Side-chain changes in a nanobody against a clostridial cation transporter

The target is a cation transporter from Clostridia, and the sequence used here may represent just one domain of it. The site is a patch of helix that mixes acidic and hydrophobic side chains, together with a neighbouring strand and loop residues. The binder is a nanobody, a single antibody domain with binding loops called CDR1, CDR2 and CDR3. All structures here are modelled, and every effect on binding is computed from them rather than measured.

Target sequence: MLKKIVISKLMKIKVAHSIPGRIRFKVSSLKDIPEEYMIYEKYLHQALKKLNGIESIDVNRVTGSILITYDIKKVYEEKILNWIEVIKEIGLRNLDLIEKYGESNTEYVVDTIEQQLDEAIKKLA

Starting nanobody: QLQLVESGGGLVQAGGSMRLSCAASRNDGILSMGWHRQAPGKQRELVAKIIGSIETYADSVKGRFTISRDNTKNTVYLQMNSLKVEDTAVYYCAAYLYGSRSYYWGQGTQVTVSS

In silico complex, binder last:
Amino acid sequence: MLKKIVISKLMKIKVAHSIPGRIRFKVSSLKDIPEEYMIYEKYLHQALKKLNGIESIDVNRVTGSILITYDIKKVYEEKILNWIEVIKEIGLRNLDLIEKYGESNTEYVVDTIEQQLDEAIKKLA
Amino acid sequence: QLQLVESGGGLVQAGGSMRLSCAASRNDGILSMGWHRQAPGKQRELVAKIIGSIETYADSVKGRFTISRDNTKNTVYLQMNSLKVEDTAVYYCAAYLYGSRSYYWGQGTQVTVSS
């Protein structure tokens, strides 16, 4: 509980630039992710794309930047921001699982988190 | 009904600081809270908003203004430092509700920065 609250505050996400169809995020912790967890980048893409209207995601670990493009006819900025916060909270909820099995059984971790994401997208406002 | 009550505006010298507060009458259904401003003869513009922990700032205020939200008090704050005459405007609290494509607005509070 307390450890998750501290980690959540350290994982600050800021909108660096936003125009219709294009949002760039600054994620200060992105450069600190160990190399052995880089395989999770494709699952981040999959998670984001569960929201209908997301078109592309470009992750730059060196600058700590994530660029998302989207179809303005299908989705709007506030909904994208809400979805990103939900993904973050699900990740924090499963931190113990990721710590225990993230390297040794990646598939189990991914499957567990994917189920939670699938339920969450149905409830997304 | 959602009501937004701003406080903290007034007159301040250039280079000074001021903190705005906005209390929401209810917290359920609120996705984001934030601040917009409107100077005389200008369009209302976003100043800052917060959803969960994700912060957005206008370029003109980055590094000078900080938004924060206290969910236990249903209150959003705007800390304004290094104020400039150009920051003079009516500042409006805004809340965005789940499923809505529009904002609910407060009555606004005048911020006047004198040289």

Residues are numbered sequentially along each chain, without an antibody numbering scheme. In the starting model, the nanobody's L31, S32, K49 and Y96 gather around target E78, while CDR2 reaches across target L81 and E85 to the strand carrying target V15. Each round changes one nanobody residue in the baseline, the best design so far, which at first is the starting sequence.

Round 1 makes L31->V in CDR1, and the result is expected to be a weaker binder. The leucine rests against target E78 and N82, whereas the valine variant cannot be placed reliably on the target. Valine is shorter by a carbon, so it may fall short of that surface.

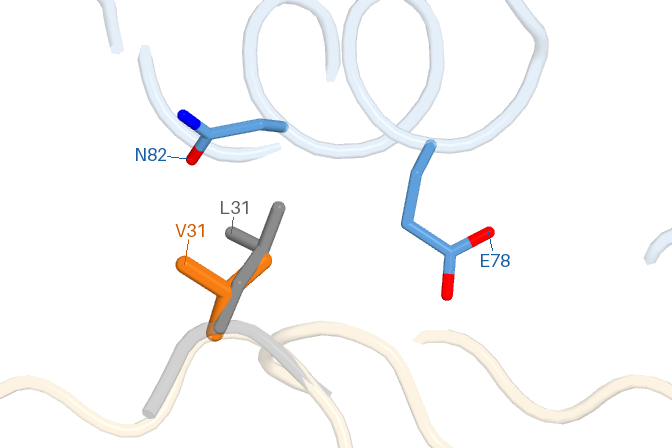
L31->V laid onto the earlier design's pose, with the old side chain in gray, the new one in orange and target E78 and N82 in blue. The close-ups each come from a single predicted structure, whose polar contacts are dashed; the text counts only contacts that most of the models share.

In round 2, S53->E in CDR2 is predicted to weaken binding. The serine hydrogen-bonds to target E85 and K88, with a backbone hydrogen bond to E85 as well. With glutamate, the binding arrangement is uncertain. It could in principle pair with target K88, but it also puts extra length and a negative charge beside E85.

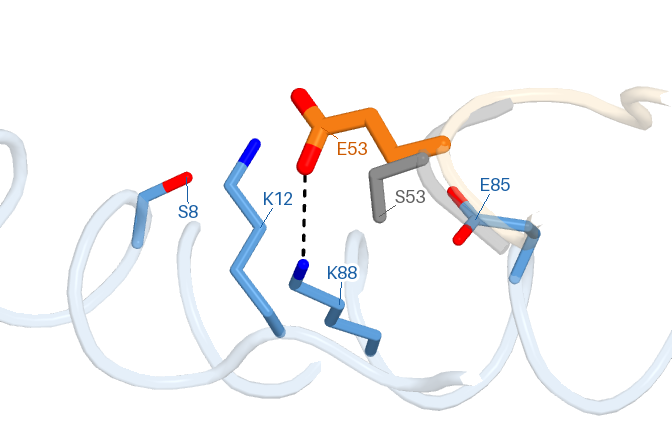
S53->E with target S8, K12, E85 and K88.

Round 3 tries I54->E, also in CDR2, and a weaker binder is expected. The isoleucine sits against target I13, L81 and I84, a hydrophobic patch between strand and helix. The variant has no dependable model, but burying a charge among such side chains is usually costly.

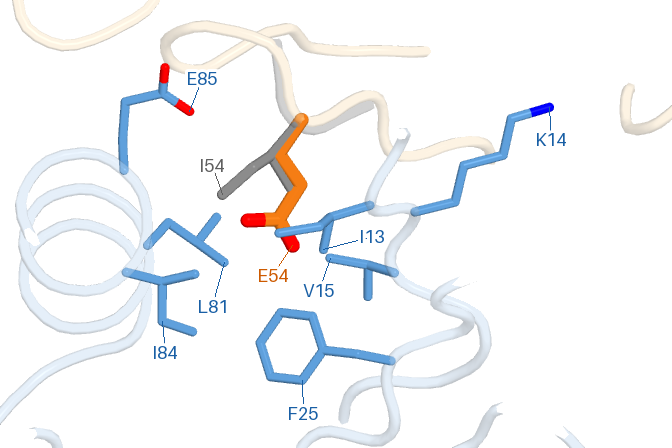
I54->E overlaid on the earlier pose, among target I13, K14, V15, F25, L81, I84 and E85.

With S32->Y in round 4, the nanobody is expected to bind more weakly. This CDR1 serine makes a hydrogen bond to target E78, and where the tyrosine would sit is unclear. Tyrosine keeps a hydroxyl but carries it at the far end of a ring, probably too far out to make the same bond.

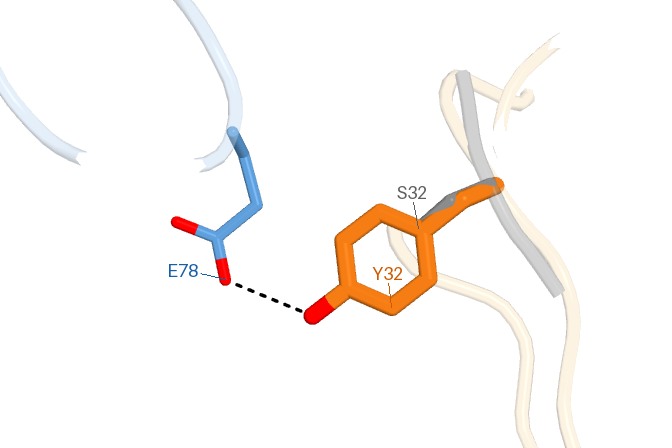
S32->Y beside target E78.

Round 5, S53->K, is expected to give a much weaker binder. The serine's bonds to target E85 and K88 give way to a complex that cannot be modelled with confidence. Lysine might seem a natural partner for E85, but K88 is close too. Since both charges fare poorly here, length may be the shared problem.

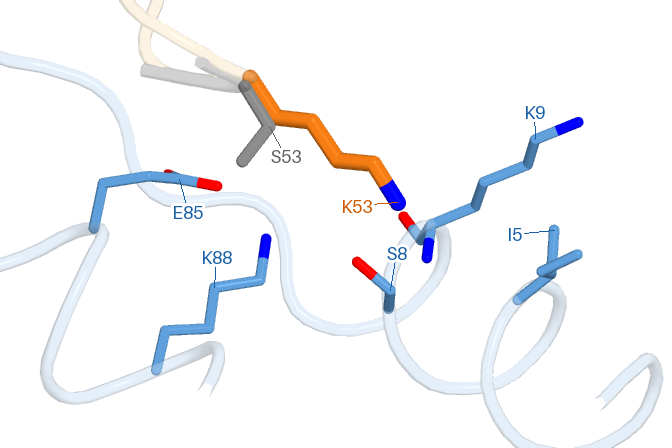
S53->K placed on the earlier pose, with target I5, S8, K9, E85 and K88.

Round 6 puts S100->E into CDR3, for a predicted loss in binding. The serine only grazes target Y76, and the variant's position on the target is unresolved. Added negative charge may be unwelcome near an acidic site, but the contacts do not explain the result.

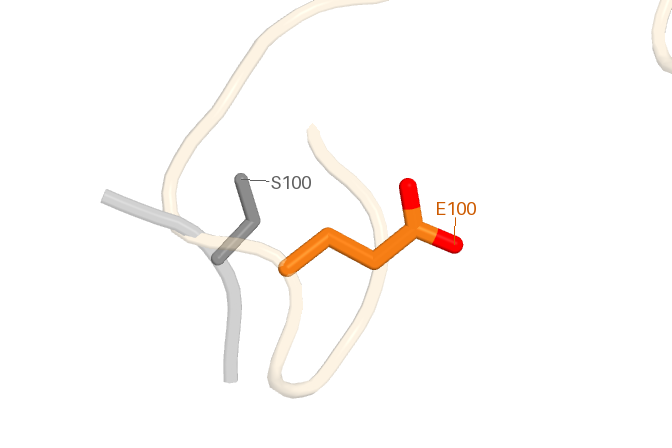
S100->E, with no target residue near enough to be drawn.

S53->Q, in round 7, is expected to make a weaker binder. Glutamine is neutral and can form hydrogen bonds, yet no reliable model shows it taking over the serine's bonds to target E85 and K88. Acidic, basic and neutral replacements have now all fallen behind, which suggests that the position needs a short side chain.

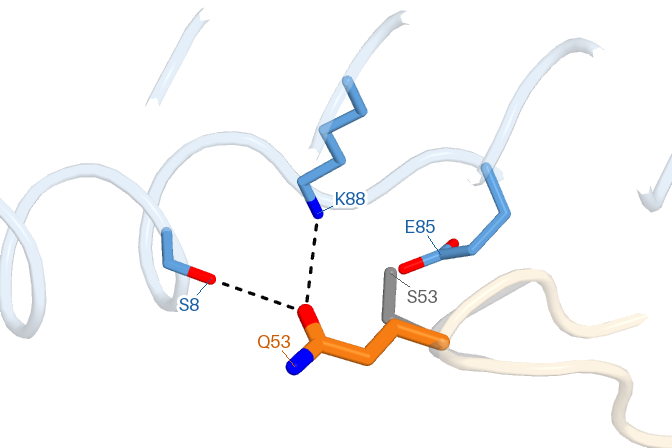
S53->Q with target S8, E85 and K88.

Round 8 makes I54->L, and the expectation is a much weaker binder. The isoleucine's fit against target I13, L81 and I84 has no trustworthy counterpart in the variant. Leucine is the same size and similarly hydrophobic but branches one carbon farther from the backbone, so this patch appears to select for shape.

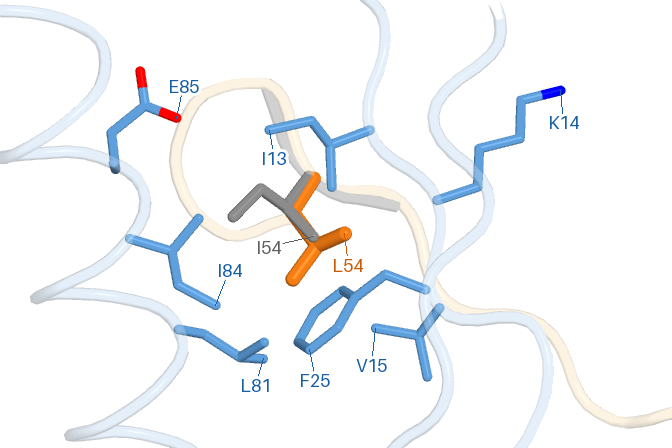
I54->L superimposed on the earlier pose, among target I13, K14, V15, F25, L81, I84 and E85.

In round 9, K49->H in CDR2 is predicted to weaken binding greatly. The lysine forms salt bridges with target E77 and E78 and also lies against E78, while the histidine variant finds no convincing placement. Histidine is shorter and mostly uncharged at neutral pH, so it probably lacks both the reach and the charge for this acidic pair.

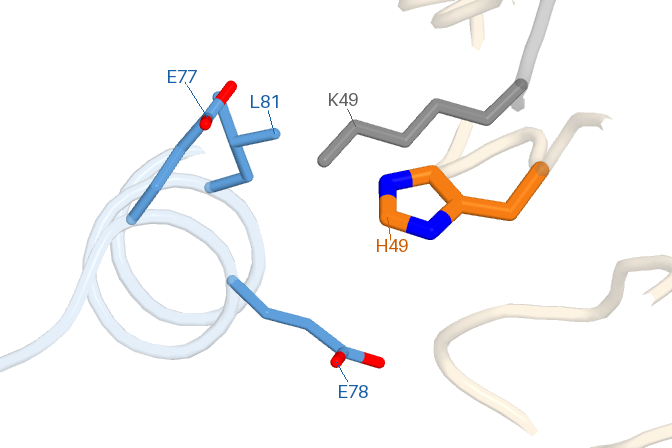
K49->H with target E77, E78 and L81.

Round 10 tries R101->N in CDR3, which is expected to bind about as well as the baseline. The arginine leans on target Y76, whereas asparagine keeps no consistent contact, and the hydrogen bond from nanobody S32 to target E78 also disappears. The contacts do not show why these losses cost so little. The change is not kept.

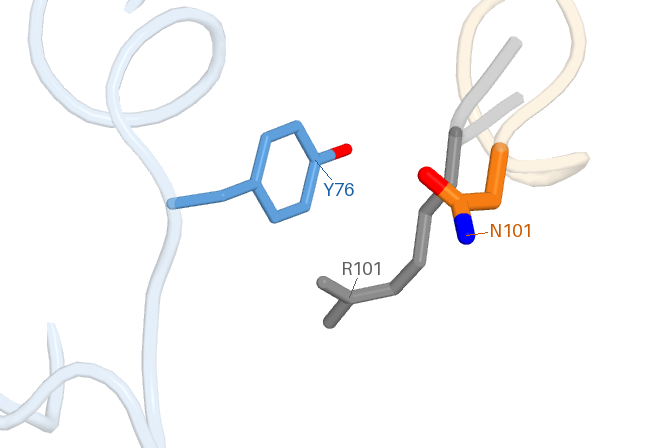
R101->N beside target Y76.

A much weaker binder is expected from round 11's Y96->D. This CDR3 tyrosine lies against target Y76 and E78, and with aspartate the interface is poorly defined. The likely cost is the loss of a broad ring surface together with the arrival of a negative charge beside target E78.

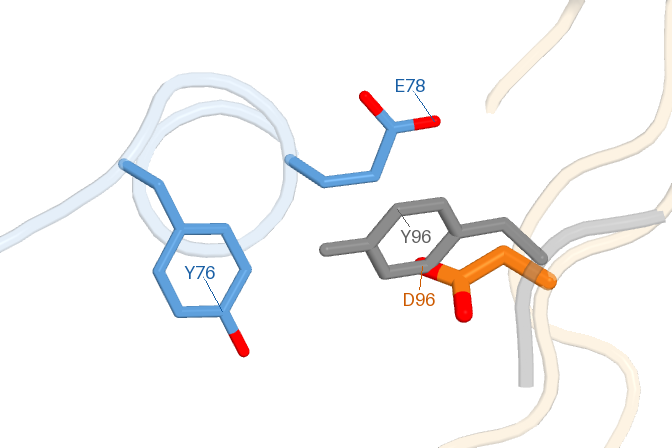
Y96->D laid onto the earlier pose, with target Y76 and E78.

Round 12, I54->Q, is expected to produce a far weaker binder. No credible arrangement replaces the isoleucine's contacts with target I13, L81 and I84. Taken with glutamate and leucine, the result suggests that this patch needs a side chain that is both nonpolar and shaped like isoleucine.

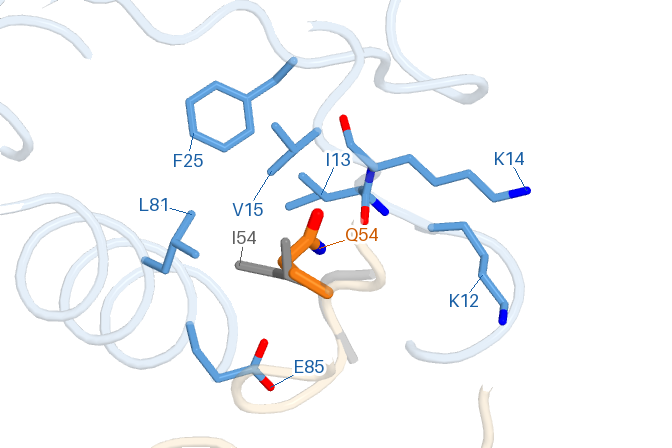
I54->Q overlaid on the earlier pose, among target K12, I13, K14, V15, F25, L81 and E85.

Round 13 brings I51->W in CDR2, and predicted binding is weaker. The isoleucine touches target L81, but the tryptophan variant cannot be positioned with any certainty. Its large double ring may need more room than there is against the helix.

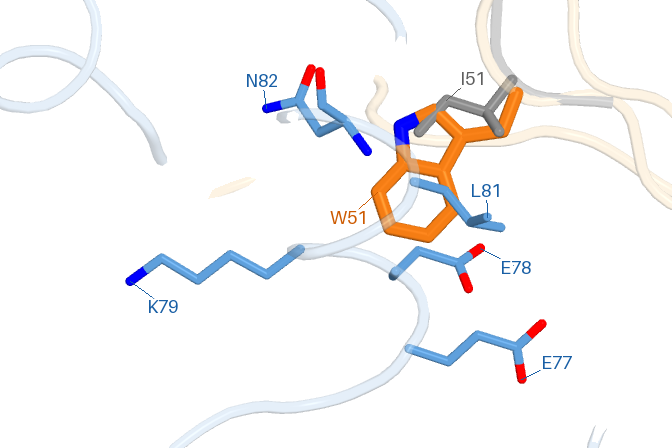
I51->W placed on the earlier pose, with target E77, E78, K79, L81 and N82.

In round 14, Y98->S in CDR3 is expected to give a stronger binder. Tyrosine and serine both contact A125, the last residue of the target chain, so the contacts do not account for the gain. Possibly a small polar side chain is easier to accommodate there than a ring. Y98->S enters the baseline.

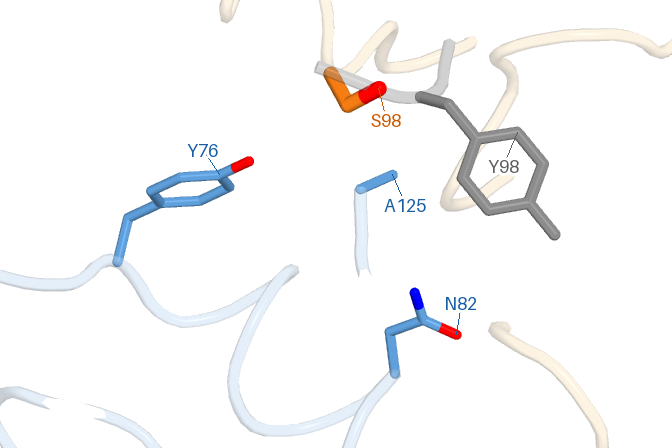
Y98->S with target Y76, N82 and A125.

Round 15 adds G52->D in CDR2, and the design is expected to be a much weaker binder. The glycine just brushes target E85, and the aspartate variant has no well-defined placement. Aspartate would add bulk and a like charge near E85, and might also disfavor a backbone shape that glycine allows. A residue with little contact can still be hard to replace.

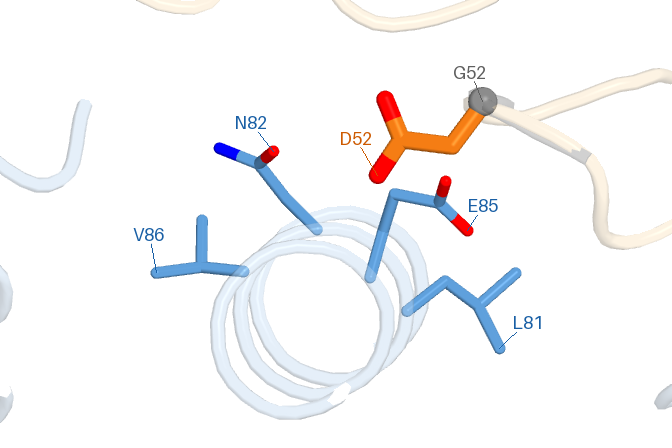
G52->D superimposed on the earlier pose, with target L81, N82, E85 and V86.

With I51->V in round 16, a stronger binder is expected. In the current baseline the isoleucine meets target L81 and N82, and valine keeps those contacts with one carbon fewer. Alongside the tryptophan result, this suggests a tight space that suits a compact hydrophobic residue. The baseline becomes I51->V/Y98->S.

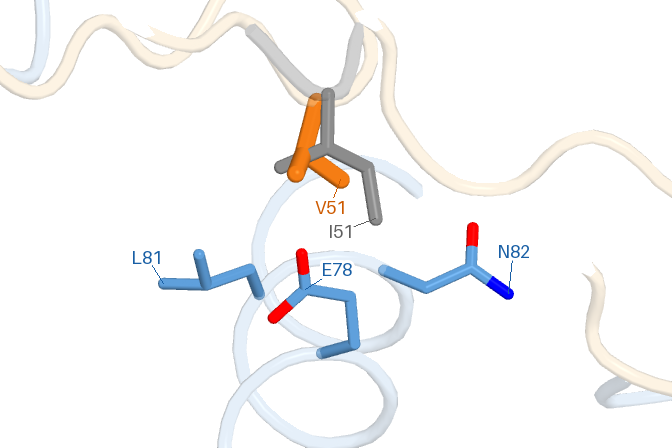
I51->V with target E78, L81 and N82.

Round 17 applies L31->V to this newer baseline, and it is expected to be a weaker binder. Leucine contacts target E78 and N82, but the variant is modelled in a different pose, with valine against target Y108, D111, T112 and Q115. These new contacts are best read as a sign that the original arrangement is less secure without leucine's reach, in keeping with round 1.

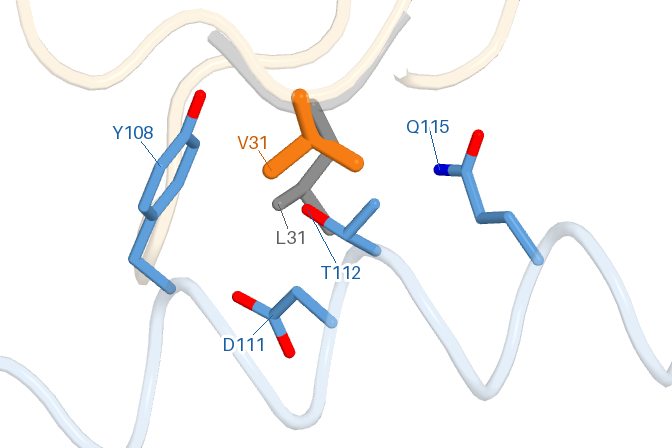
L31->V with the old binder laid onto the new pose, near target Y108, D111, T112 and Q115.

Round 18 makes Y96->F, which is predicted to strengthen binding. Phenylalanine lies against target Y76 and E78 just as tyrosine does. Given the aspartate result, the ring seems to be the useful part, and dropping the hydroxyl may avoid the cost of partly burying a polar group. The baseline is now I51->V/Y96->F/Y98->S.

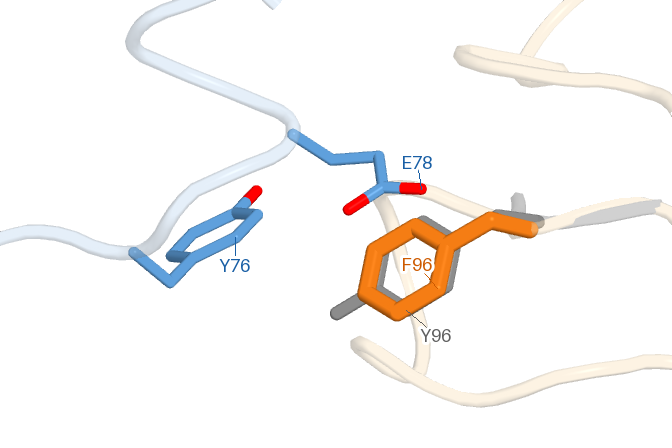
Y96->F with target Y76 and E78.

In round 19, R101->G is expected to yield a much weaker binder. The arginine's contact with target Y76 goes and glycine makes no lasting contact of its own, although nanobody Y103 gains a hydrogen bond to target E78. Asparagine loses the Y76 contact with little effect on an earlier baseline, so that loss alone is an unlikely explanation. Glycine may instead make CDR3 too flexible.

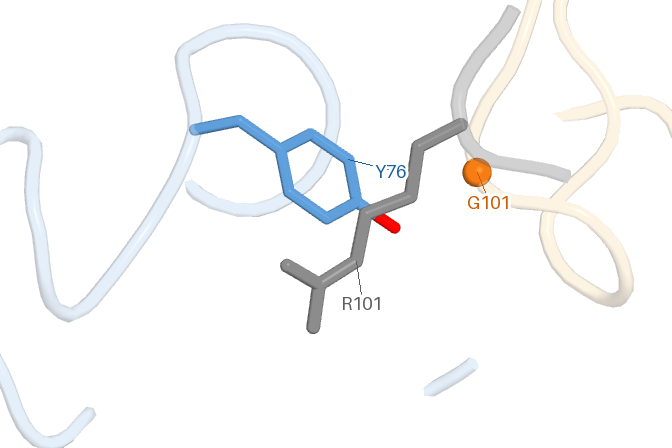
R101->G beside target Y76.

The best design overall is I51->V/Y96->F/Y98->S. It is expected to be a much stronger binder than the starting nanobody, and its interface is modelled with confidence.

Final nanobody: QLQLVESGGGLVQAGGSMRLSCAASRNDGILSMGWHRQAPGKQRELVAKIVGSIETYADSVKGRFTISRDNTKNTVYLQMNSLKVEDTAVYYCAAFLSGSRSYYWGQGTQVTVSS

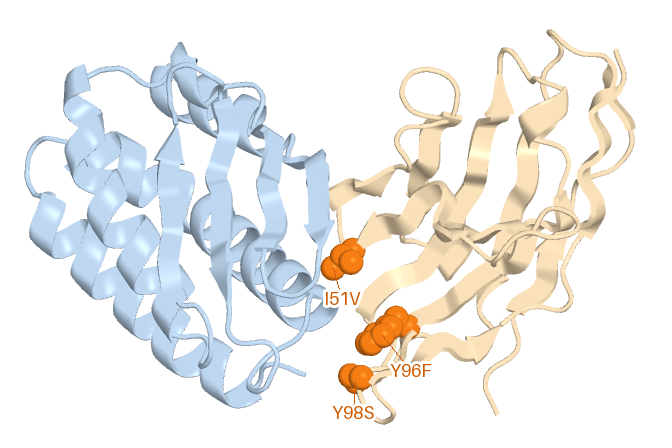
The whole final complex, with the target in pale blue, the nanobody in pale orange and the side chains that differ from the start as orange spheres.

The predictions favor a binder that meets target E77 and E78 with a long, positively charged side chain, K49, and surrounds E78 with a small hydrogen-bonding S32, a leucine at 31 and an aromatic ring at 96, preferably phenylalanine. In the final model, the nanobody's L31, F96 and R101 also rest against target Y76.

Along the helix, they favor a closely fitted CDR2: compact valine at 51 against target L81 and N82, glycine at 52, serine at 53 bonding to target E85 and K88, and isoleucine at 54 on the patch formed by target I13, L81 and I84. Nanobody E55, T56 and K62 engage the target strand at V15 and A16, largely through hydrogen bonds to its backbone, though no round tests them. In CDR3, serine is preferred to tyrosine at 98.

The predictions argue against larger side chains at nanobody positions 32, 51, 52 and 53, and against acidic ones at 52, 53, 54, 96 and 100. They also disfavor histidine at 49, glycine at 101, and even the mild-looking L31->V and I54->L. The changes they favor each trim a side chain while preserving its contacts with the target.